# Binder variants against small ribosomal subunit protein bS6

The target was small ribosomal subunit protein bS6 from *Desulfobacter*.

Target sequence: MRKYETVFISDSDMSDQAREELLERVRSIIERENGILLNVDEWGLKKLSYEIKKKLRGYYVCLTYGGTGALVTELERNFRLSDFIMKFMTILITEHVTEESLRQEAEEAKAAAQQAEESATKAEAVPQEAEVKKDQGDAEETSDKAEENADDQDDAQETESKKTSEPAEESKE

Starting minibinder sequence: MSREELVEEARRFFGFVAFNFGPEYAEGVMDDVPRMSLSFLRKAAEGAKAIREFNSDPEAEAVRRTAEELRAEWRRLFGQ

This is the structural model for those sequences.
């Protein structure tokens, strides 16, 4: 078996549901071809370096998986048939892997995810002192969240007033 | 990070560069990645980390420049 990475760009106008269905089909193909999915890394919407199919943005996904050349052939065949896939490329990452080593890597990734989830669930103190604080009766923290996505985004140049300020350059090394 | 992990990250880096900027950036070098120095591999791995987060033309240009520098180093070692 070999370890591969497939990077693909899907249409930025694709609905969340269609994107989930696409990813589920990808998982199904990998399973059906006796592959091992190691990671699905959604990089999200990015500005393209050049226009693809008359679009300047696309949704990047990076798949890491183990399998055979037949799996890669079938996966790419499905991408060519999809109207949502703008571009894709598969890279051989590691040529000599065993099914056992791939399974071990998948288990390690699963364990790391469980540990992260365990850390996130340890906070659950519910302050129920409904009497002691008369001055705060309004709990402002739940009222205005909309701060961020006040929802009515600026309709026109939707992707423009992205307040994520041009990255200030995490130009950190 | 082990040398094997660095090799994988370096392959990710060159694969993305070929995908995003053109295949000539990875041509030839991909087969030699496992033989490159740790310094080479670490620089490529840093580039691979940057790819997930770039979102501007200057950041994309920095990634491309890193690829050109690493490819020049590779060519100096194996171009002869």
């Amino acid at each position: 078996m070999r370890k591969y990475e497939t990077v693909f760009i899907s249409d930025s106008d694709m609905s969340d549901q269609a994107r989930e269905e696409l990813l589920e089909r990808v998982r199904s193909i990998i399973e059906r071809e006796n592959g091992i999915l190691l990671n699905v890394d959604e990089w999200g919407l990015k500005k393209l370096s050049y226009e693809i199919k008359k679009k300047l943005r696309g949704y990047y996904v990076c798949l890491t998986y183990g399998g055979t050349g037949a799996l890669v052939t079938e996966l790419e065949r499905n991408f060519r048939l999809s109207d949502f896939i703008m571009k894709f490329m598969t890279i051989l990452i590691t040529e000599h892997v065993t099914e056992e080593s791939l399974r071990q890597e998948a288990e390690e990734a699963k364990a790391a995810a469980q540990q992260a989830e365990e850390s996130a669930t340890k906070a659950e103190a519910v302050p129920q002192e409904a009497e002691v604080k008369k001055d705060q009766g309004d709990a402002e923290e739940t009222s205005d969240k909309a701060e961020e996505n006040a929802d009515d985004q600026d309709d026109a140049q939707e992707t423009e007033s992205k307040k994520t300020s041009e990255p200030a350059e995490e130009s950190k090394e | 990070m082990s040398r094997e992990e660095l090799v994988e990250e370096a392959r990710r880096f060159f694969g993305f560069v070929a995908f995003n900027f053109g295949p000539e950036y990875a041509e030839g070098v991909m087969d030699d990645v496992p033989r490159m120095s740790l310094s080479f591999l670490r620089k490529a791995a840093e580039g691979a980390k940057a790819i997930r987060e770039f979102n501007s033309d200057p950041e994309a240009e920095a990634v491309r420049r890193t690829a050109e520098e690493l490819r020049a180093e590779w060519r100096r070692l194996f171009g002869q």

All structures and binding effects reported here, however plausible, were computed rather than measured.

## The target's Ser49 loop and the preceding strand

In step 1, the binder variant Ala60→Tyr was predicted to bind better than the starting design. The alanine, on helix 4, had made no lasting contact with the target. The tyrosine lay against target Lys47, Leu48 and Ser49 and hydrogen-bonded to the Lys47 backbone, so its long ring and hydroxyl probably reached a surface that a methyl group could not. Elsewhere, binder Phe16 gained contact with target Tyr60, while binder Ala18 left target Met89. The variant became the incumbent, the best design so far and the basis for the next replacement.

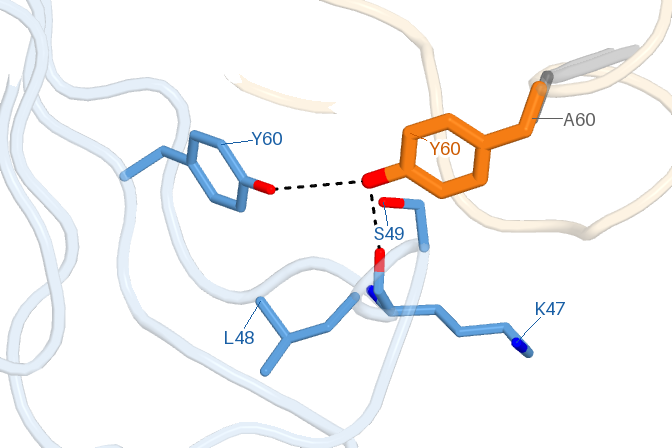
Binder Ala60→Tyr with target Lys47, Leu48, Ser49 and Tyr60, showing the old side chain in gray, the new one in orange and the target's residues in blue. Here and below, any dashes link polar atoms that lie close in one sampled model; some don't hold up in repeat predictions, and the text doesn't count them.

Step 2 assessed Phe21→Leu, and the computed verdict was detrimental. Both side chains at this helix 1 position only grazed target Ser49, and the variant even added packing between binder Asn20 and target Tyr60. The contacts did not explain the decline. Phe21 was retained.

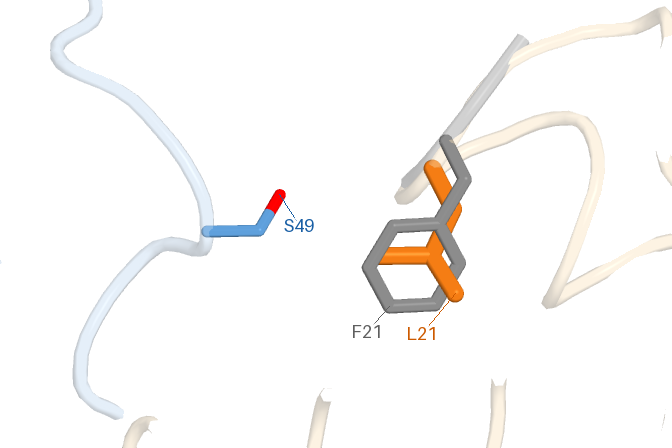
Binder Phe21→Leu beside target Ser49, with the old binder superposed on the new pose.

Arg52→His, in step 3, was expected to come out behind the incumbent. From helix 3, the arginine had formed a salt bridge with target Asp41, rested against Trp43 and hydrogen-bonded through its own backbone to Lys46. Histidine kept the Trp43 contact, but offered Asp41 only a hydrogen bond and lost the link to Lys46. A shorter, mostly neutral side chain was presumably a poorer partner for the acid.

Binder Phe16 also parted from target Tyr60. New contacts from binder Ala18, Phe21 and Phe54 to target Met89, Ser49 and Tyr60, respectively, did not appear to compensate, and Arg52 stayed.

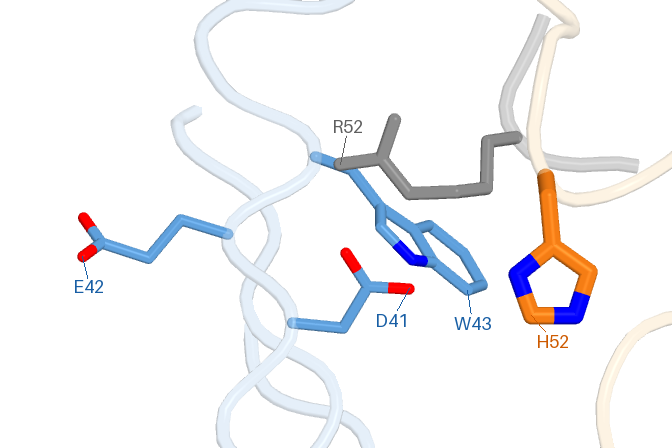
Binder Arg52→His with target Asp41, Glu42 and Trp43.

## Helix 1 against the target's strands

When introduced in step 4, Phe19→Tyr greatly impaired predicted binding. The phenylalanine had sat among target Val7, Ile9, Tyr60, Lys87, Phe88 and Met89, with its backbone hydrogen-bonded to Lys87. The variant could not be placed reliably on the target, so its contacts were unknown. One plausible reading was that this largely nonpolar pocket had neither room nor a partner for the added hydroxyl. The replacement was discarded.

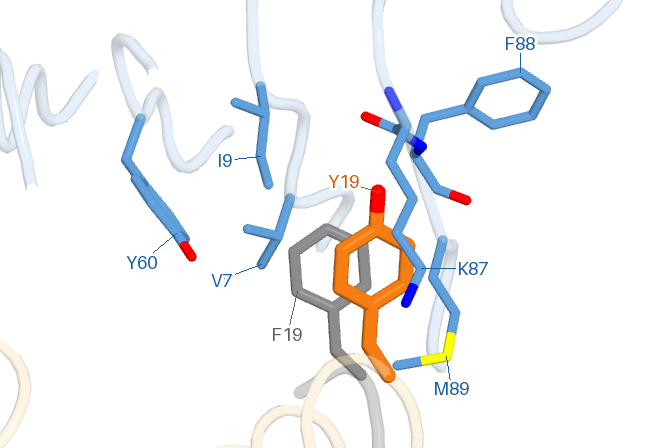
Binder Phe19→Tyr, superposed on the earlier design's pose, with target Val7, Ile9, Tyr60, Lys87, Phe88 and Met89.

Next to the incumbent, the Glu8→Leu variant of step 5 was predicted to bind far worse. The glutamate had formed a salt bridge with target Lys3 and a hydrogen bond with Thr94, while lying against Lys3 and Ile93. No dependable binding geometry emerged for the variant. A leucine side chain can supply neither polar interaction, which probably contributed to the loss. Glu8 was kept.

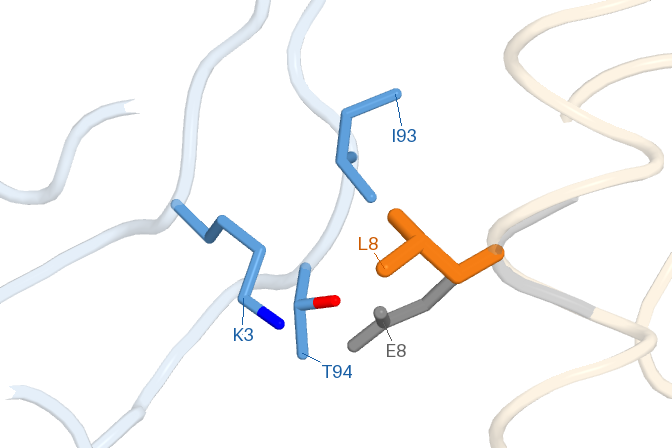
Binder Glu8→Leu, superposed on the earlier design's pose, with target Lys3, Ile93 and Thr94.

For Phe16→Arg, evaluated in step 6, the computed verdict was strongly beneficial. The phenylalanine had touched target Trp43 and Tyr60. Arginine gave up Tyr60, stayed against Trp43 and added a salt bridge to target Glu5, while binder Ala18 regained target Met89. The site seemed to suit a side chain that could both lie along an aromatic ring and pair with a nearby acid. This variant became the incumbent.

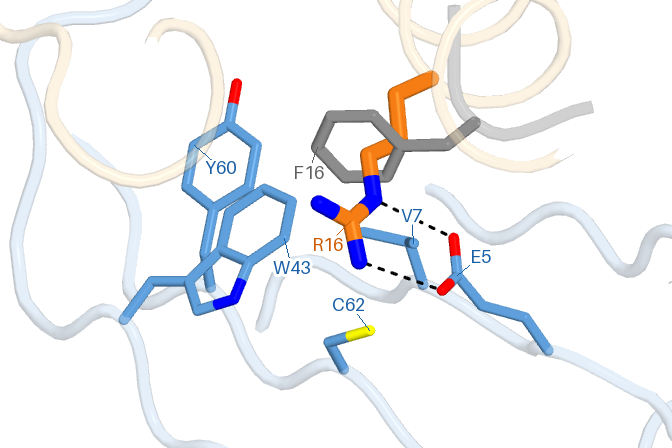
Binder Phe16→Arg with target Glu5, Val7, Trp43, Tyr60 and Cys62.

In step 7, Glu8→Ile was predicted to fall behind the incumbent. Isoleucine merely brushed target Ile93 and Thr94, without the glutamate's salt bridge to Lys3 or hydrogen bond to Thr94. Together with the leucine result, this suggested that aliphatic bulk could not stand in for the carboxylate. Glu8 again remained.

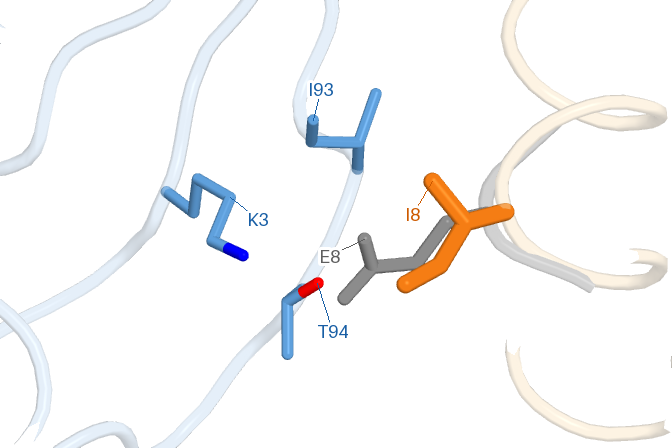
Binder Glu8→Ile with target Lys3, Ile93 and Thr94.

## Charged positions near target Lys46 and Glu5

Introducing Glu53→Lys in step 8 had no appreciable effect on modelled binding. Either residue at this helix 3 position made only glancing contact with target Lys46. Reversing a charge near a lysine might have mattered, but the position was apparently too loosely engaged. The incumbent was unchanged.

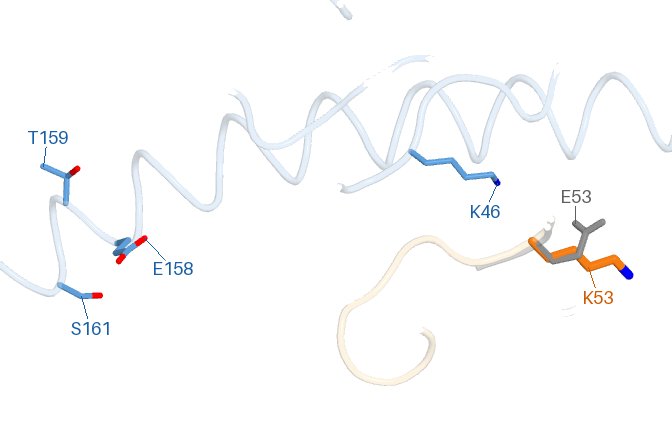
Binder Glu53→Lys with target Lys46, Glu158, Thr159 and Ser161.

Compared with the incumbent, the Arg12→Lys variant of step 9 was predicted to bind far worse. On helix 1, the arginine had made a salt bridge to target Glu5, donated a hydrogen bond to Thr64 and lain against Glu5 and Ile93. The lysine variant yielded no trustworthy model of the complex. Positive charge alone thus seemed insufficient, perhaps because engaging both Glu5 and Thr64 required the reach and multiple donors of a guanidinium group. Arg12 was retained.

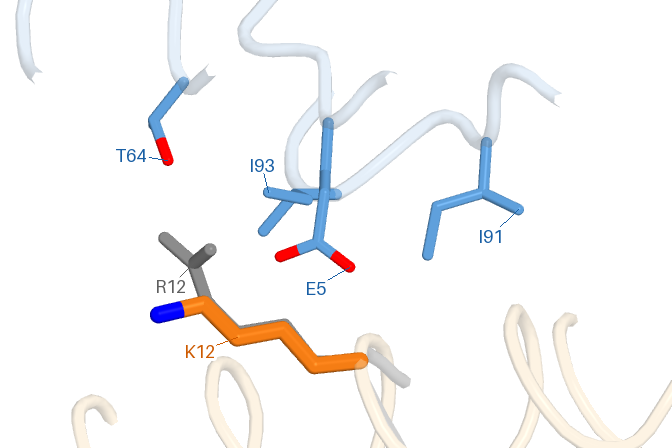
Binder Arg12→Lys, superposed on the earlier design's pose, with target Glu5, Thr64, Ile91 and Ile93.

Step 10 examined Arg12→Met, which was computed to be strongly detrimental. Methionine sustained none of the arginine's contacts, and the binder shifted on the target. Binder Glu8 no longer lay against target Lys3, and binder Phe54 lost both its packing and its backbone hydrogen bond with target Lys46. These distant losses suggested that the polar interactions of Arg12 helped to position the whole binder. The replacement was not adopted.

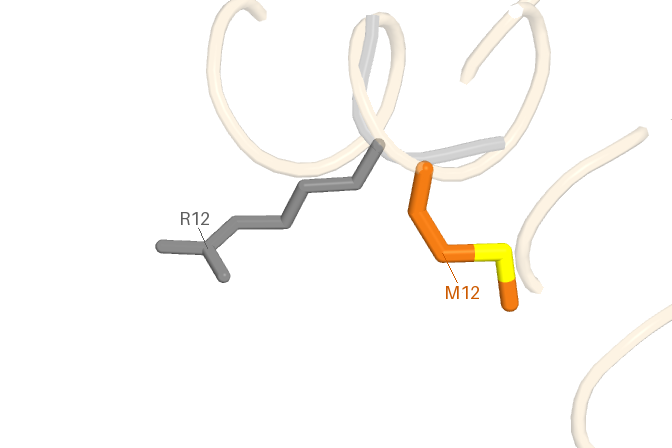
Binder Arg12→Met, with the old binder superposed on the new pose.

## The target segment from Lys46 to Ser49

Asn20→Tyr, in step 11, was expected to come out about level with the incumbent. The asparagine, on helix 1, had hydrogen-bonded to target Tyr60. The tyrosine instead packed against target Ser49 and Tyr60, hydrogen-bonded to the backbones of Lys47 and Ser49, and bonded to Ser49 through its own backbone. However, binder Tyr60 lost its packing with target Lys47 and Leu48, as did binder Phe54 with target Lys46. The gains and losses may have cancelled, and Asn20 stayed.

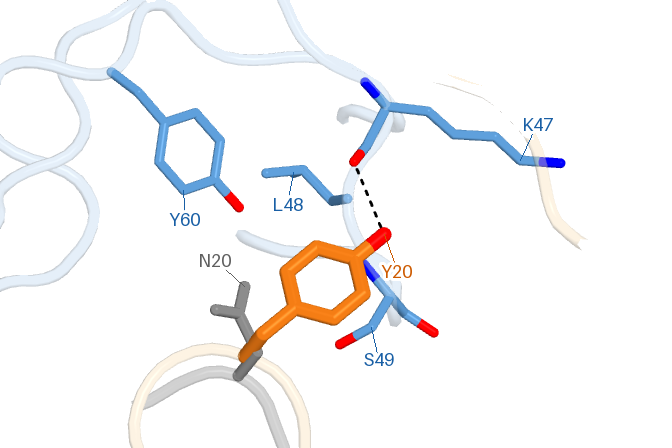
Binder Asn20→Tyr with target Lys47, Leu48, Ser49 and Tyr60.

When introduced in step 12, Phe54→Ala improved predicted binding. In the loop after helix 3, alanine gave up the ring's packing against target Lys46 but preserved the backbone hydrogen bond to it. Binder Ile51 lost contact with target Trp43 and gained its own backbone hydrogen bond to Lys46, while binder Asn20 gained packing and a hydrogen bond with target Ser49. Removing the bulky ring may have let the neighbouring backbone settle more favorably against the target. This variant became the incumbent.

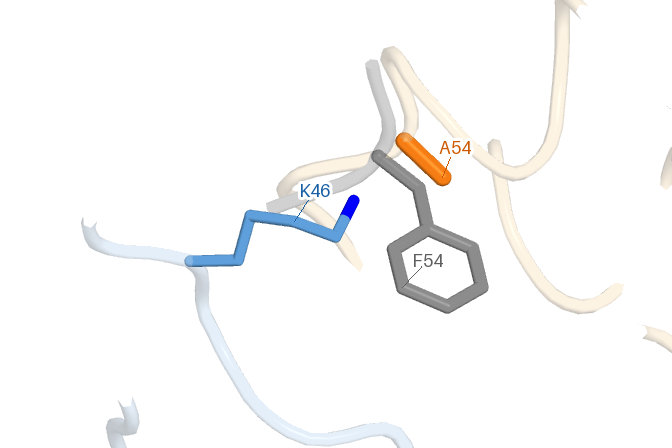
Binder Phe54→Ala with target Lys46.

## Helix 1 along target Lys87 to Ile93

Next to the new incumbent, the Arg12→Tyr variant of step 13 was predicted to bind far worse. It could not be positioned on the target with confidence. A rigid, neutral ring could not reproduce the salt bridge to target Glu5, and may have fitted poorly near Thr64 and Ile93. Like the lysine and methionine results, this pointed to a specific need for arginine, which was kept.

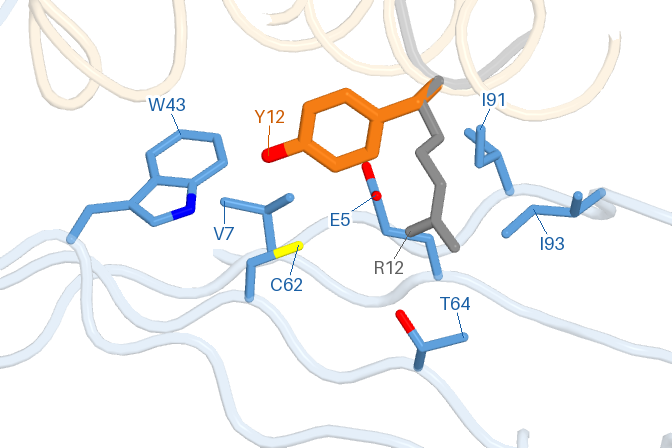
Binder Arg12→Tyr, superposed on the earlier design's pose, with target residues including Glu5, Thr64, Ile91 and Ile93.

Step 14 assessed Arg11→Lys, and the computed verdict was essentially neutral. Like arginine, lysine rested against target Ile93 and hydrogen-bonded to its backbone, although the pose shifted and binder Asn20 lost its packing with target Ser49. Unlike position 12, this site appeared to accept either long hydrogen-bond donor. The incumbent kept Arg11.

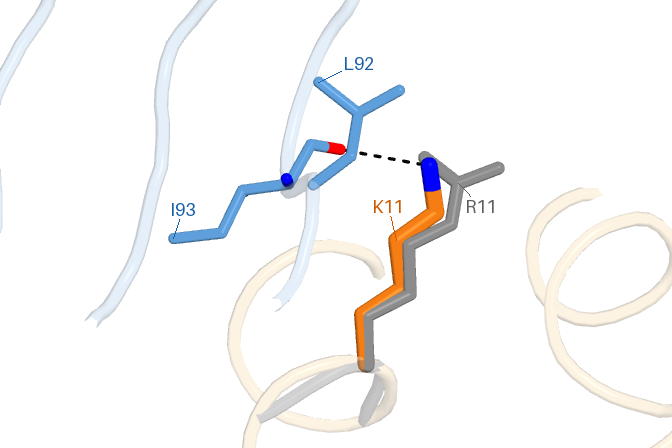
Binder Arg11→Lys beside target Leu92 and Ile93, with the old binder superposed on the new pose.

In step 15, Phe19→Leu was predicted to come out roughly even with the incumbent. Leucine no longer reached target Tyr60, but kept the contacts with Val7, Ile9, Lys87, Phe88 and Met89 and the backbone hydrogen bond to Lys87. The binder moved, and its Tyr60 gained a hydrogen bond to target Lys46. Meanwhile, binder Glu8 lost its packing with target Lys3, and binder Asn20 lost packing and a hydrogen bond with target Ser49. Given the tyrosine result, the pocket seemed to need nonpolar character more than aromaticity. Phe19 was retained.

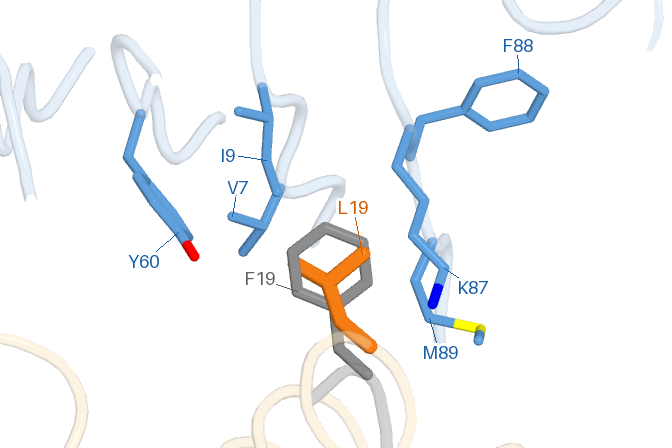
Binder Phe19→Leu with target Val7, Ile9, Tyr60, Lys87, Phe88 and Met89.

## The interface as a whole

The best design overall was Phe16→Arg/Phe54→Ala/Ala60→Tyr. It was predicted to bind far better than the starting design, and its interface was modelled with confidence.

Final sequence: MSREELVEEARRFFGRVAFNFGPEYAEGVMDDVPRMSLSFLRKAAEGAKAIREANSDPEYEAVRRTAEELRAEWRRLFGQ

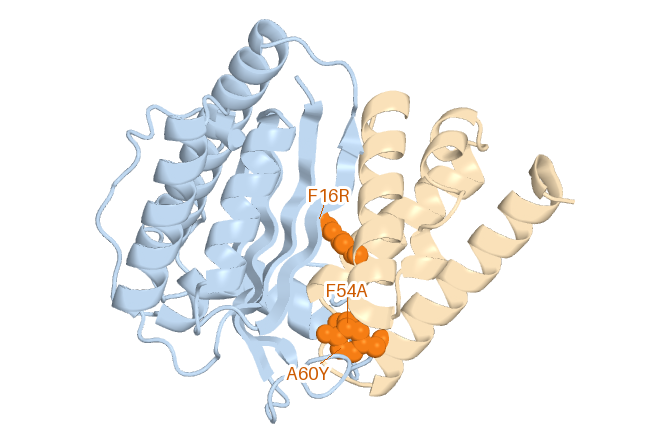
The whole final complex, with the target in pale blue, the binder in pale orange and the side chains of Phe16→Arg/Phe54→Ala/Ala60→Tyr as orange spheres.

On binder helix 1, the predictions favored a nonpolar anchor accompanied by matched charges. Position 19 called for phenylalanine or leucine in the pocket around target Val7, Ile9 and Phe88. Glutamate was preferred at position 8, facing target Lys3 and Thr94, and arginine at positions 12 and 16, both facing target Glu5. Position 11 accepted arginine or lysine against the backbone of target Ile93.

Along the target's Asp41 to Ser49 stretch, the predictions favored arginine at binder position 52 to pair with Asp41, and tyrosine at position 60 to cover Lys47 to Ser49. Position 54 bonded to target Lys46 through its backbone and did better with the small alanine. Binder positions 20 and 53 tolerated the alternatives tried, without gain.

The predictions argued against a ring hydroxyl at binder position 19, aliphatic residues at 8, histidine at 52, leucine at 21, and exchanging Arg12, even for a lysine of the same charge.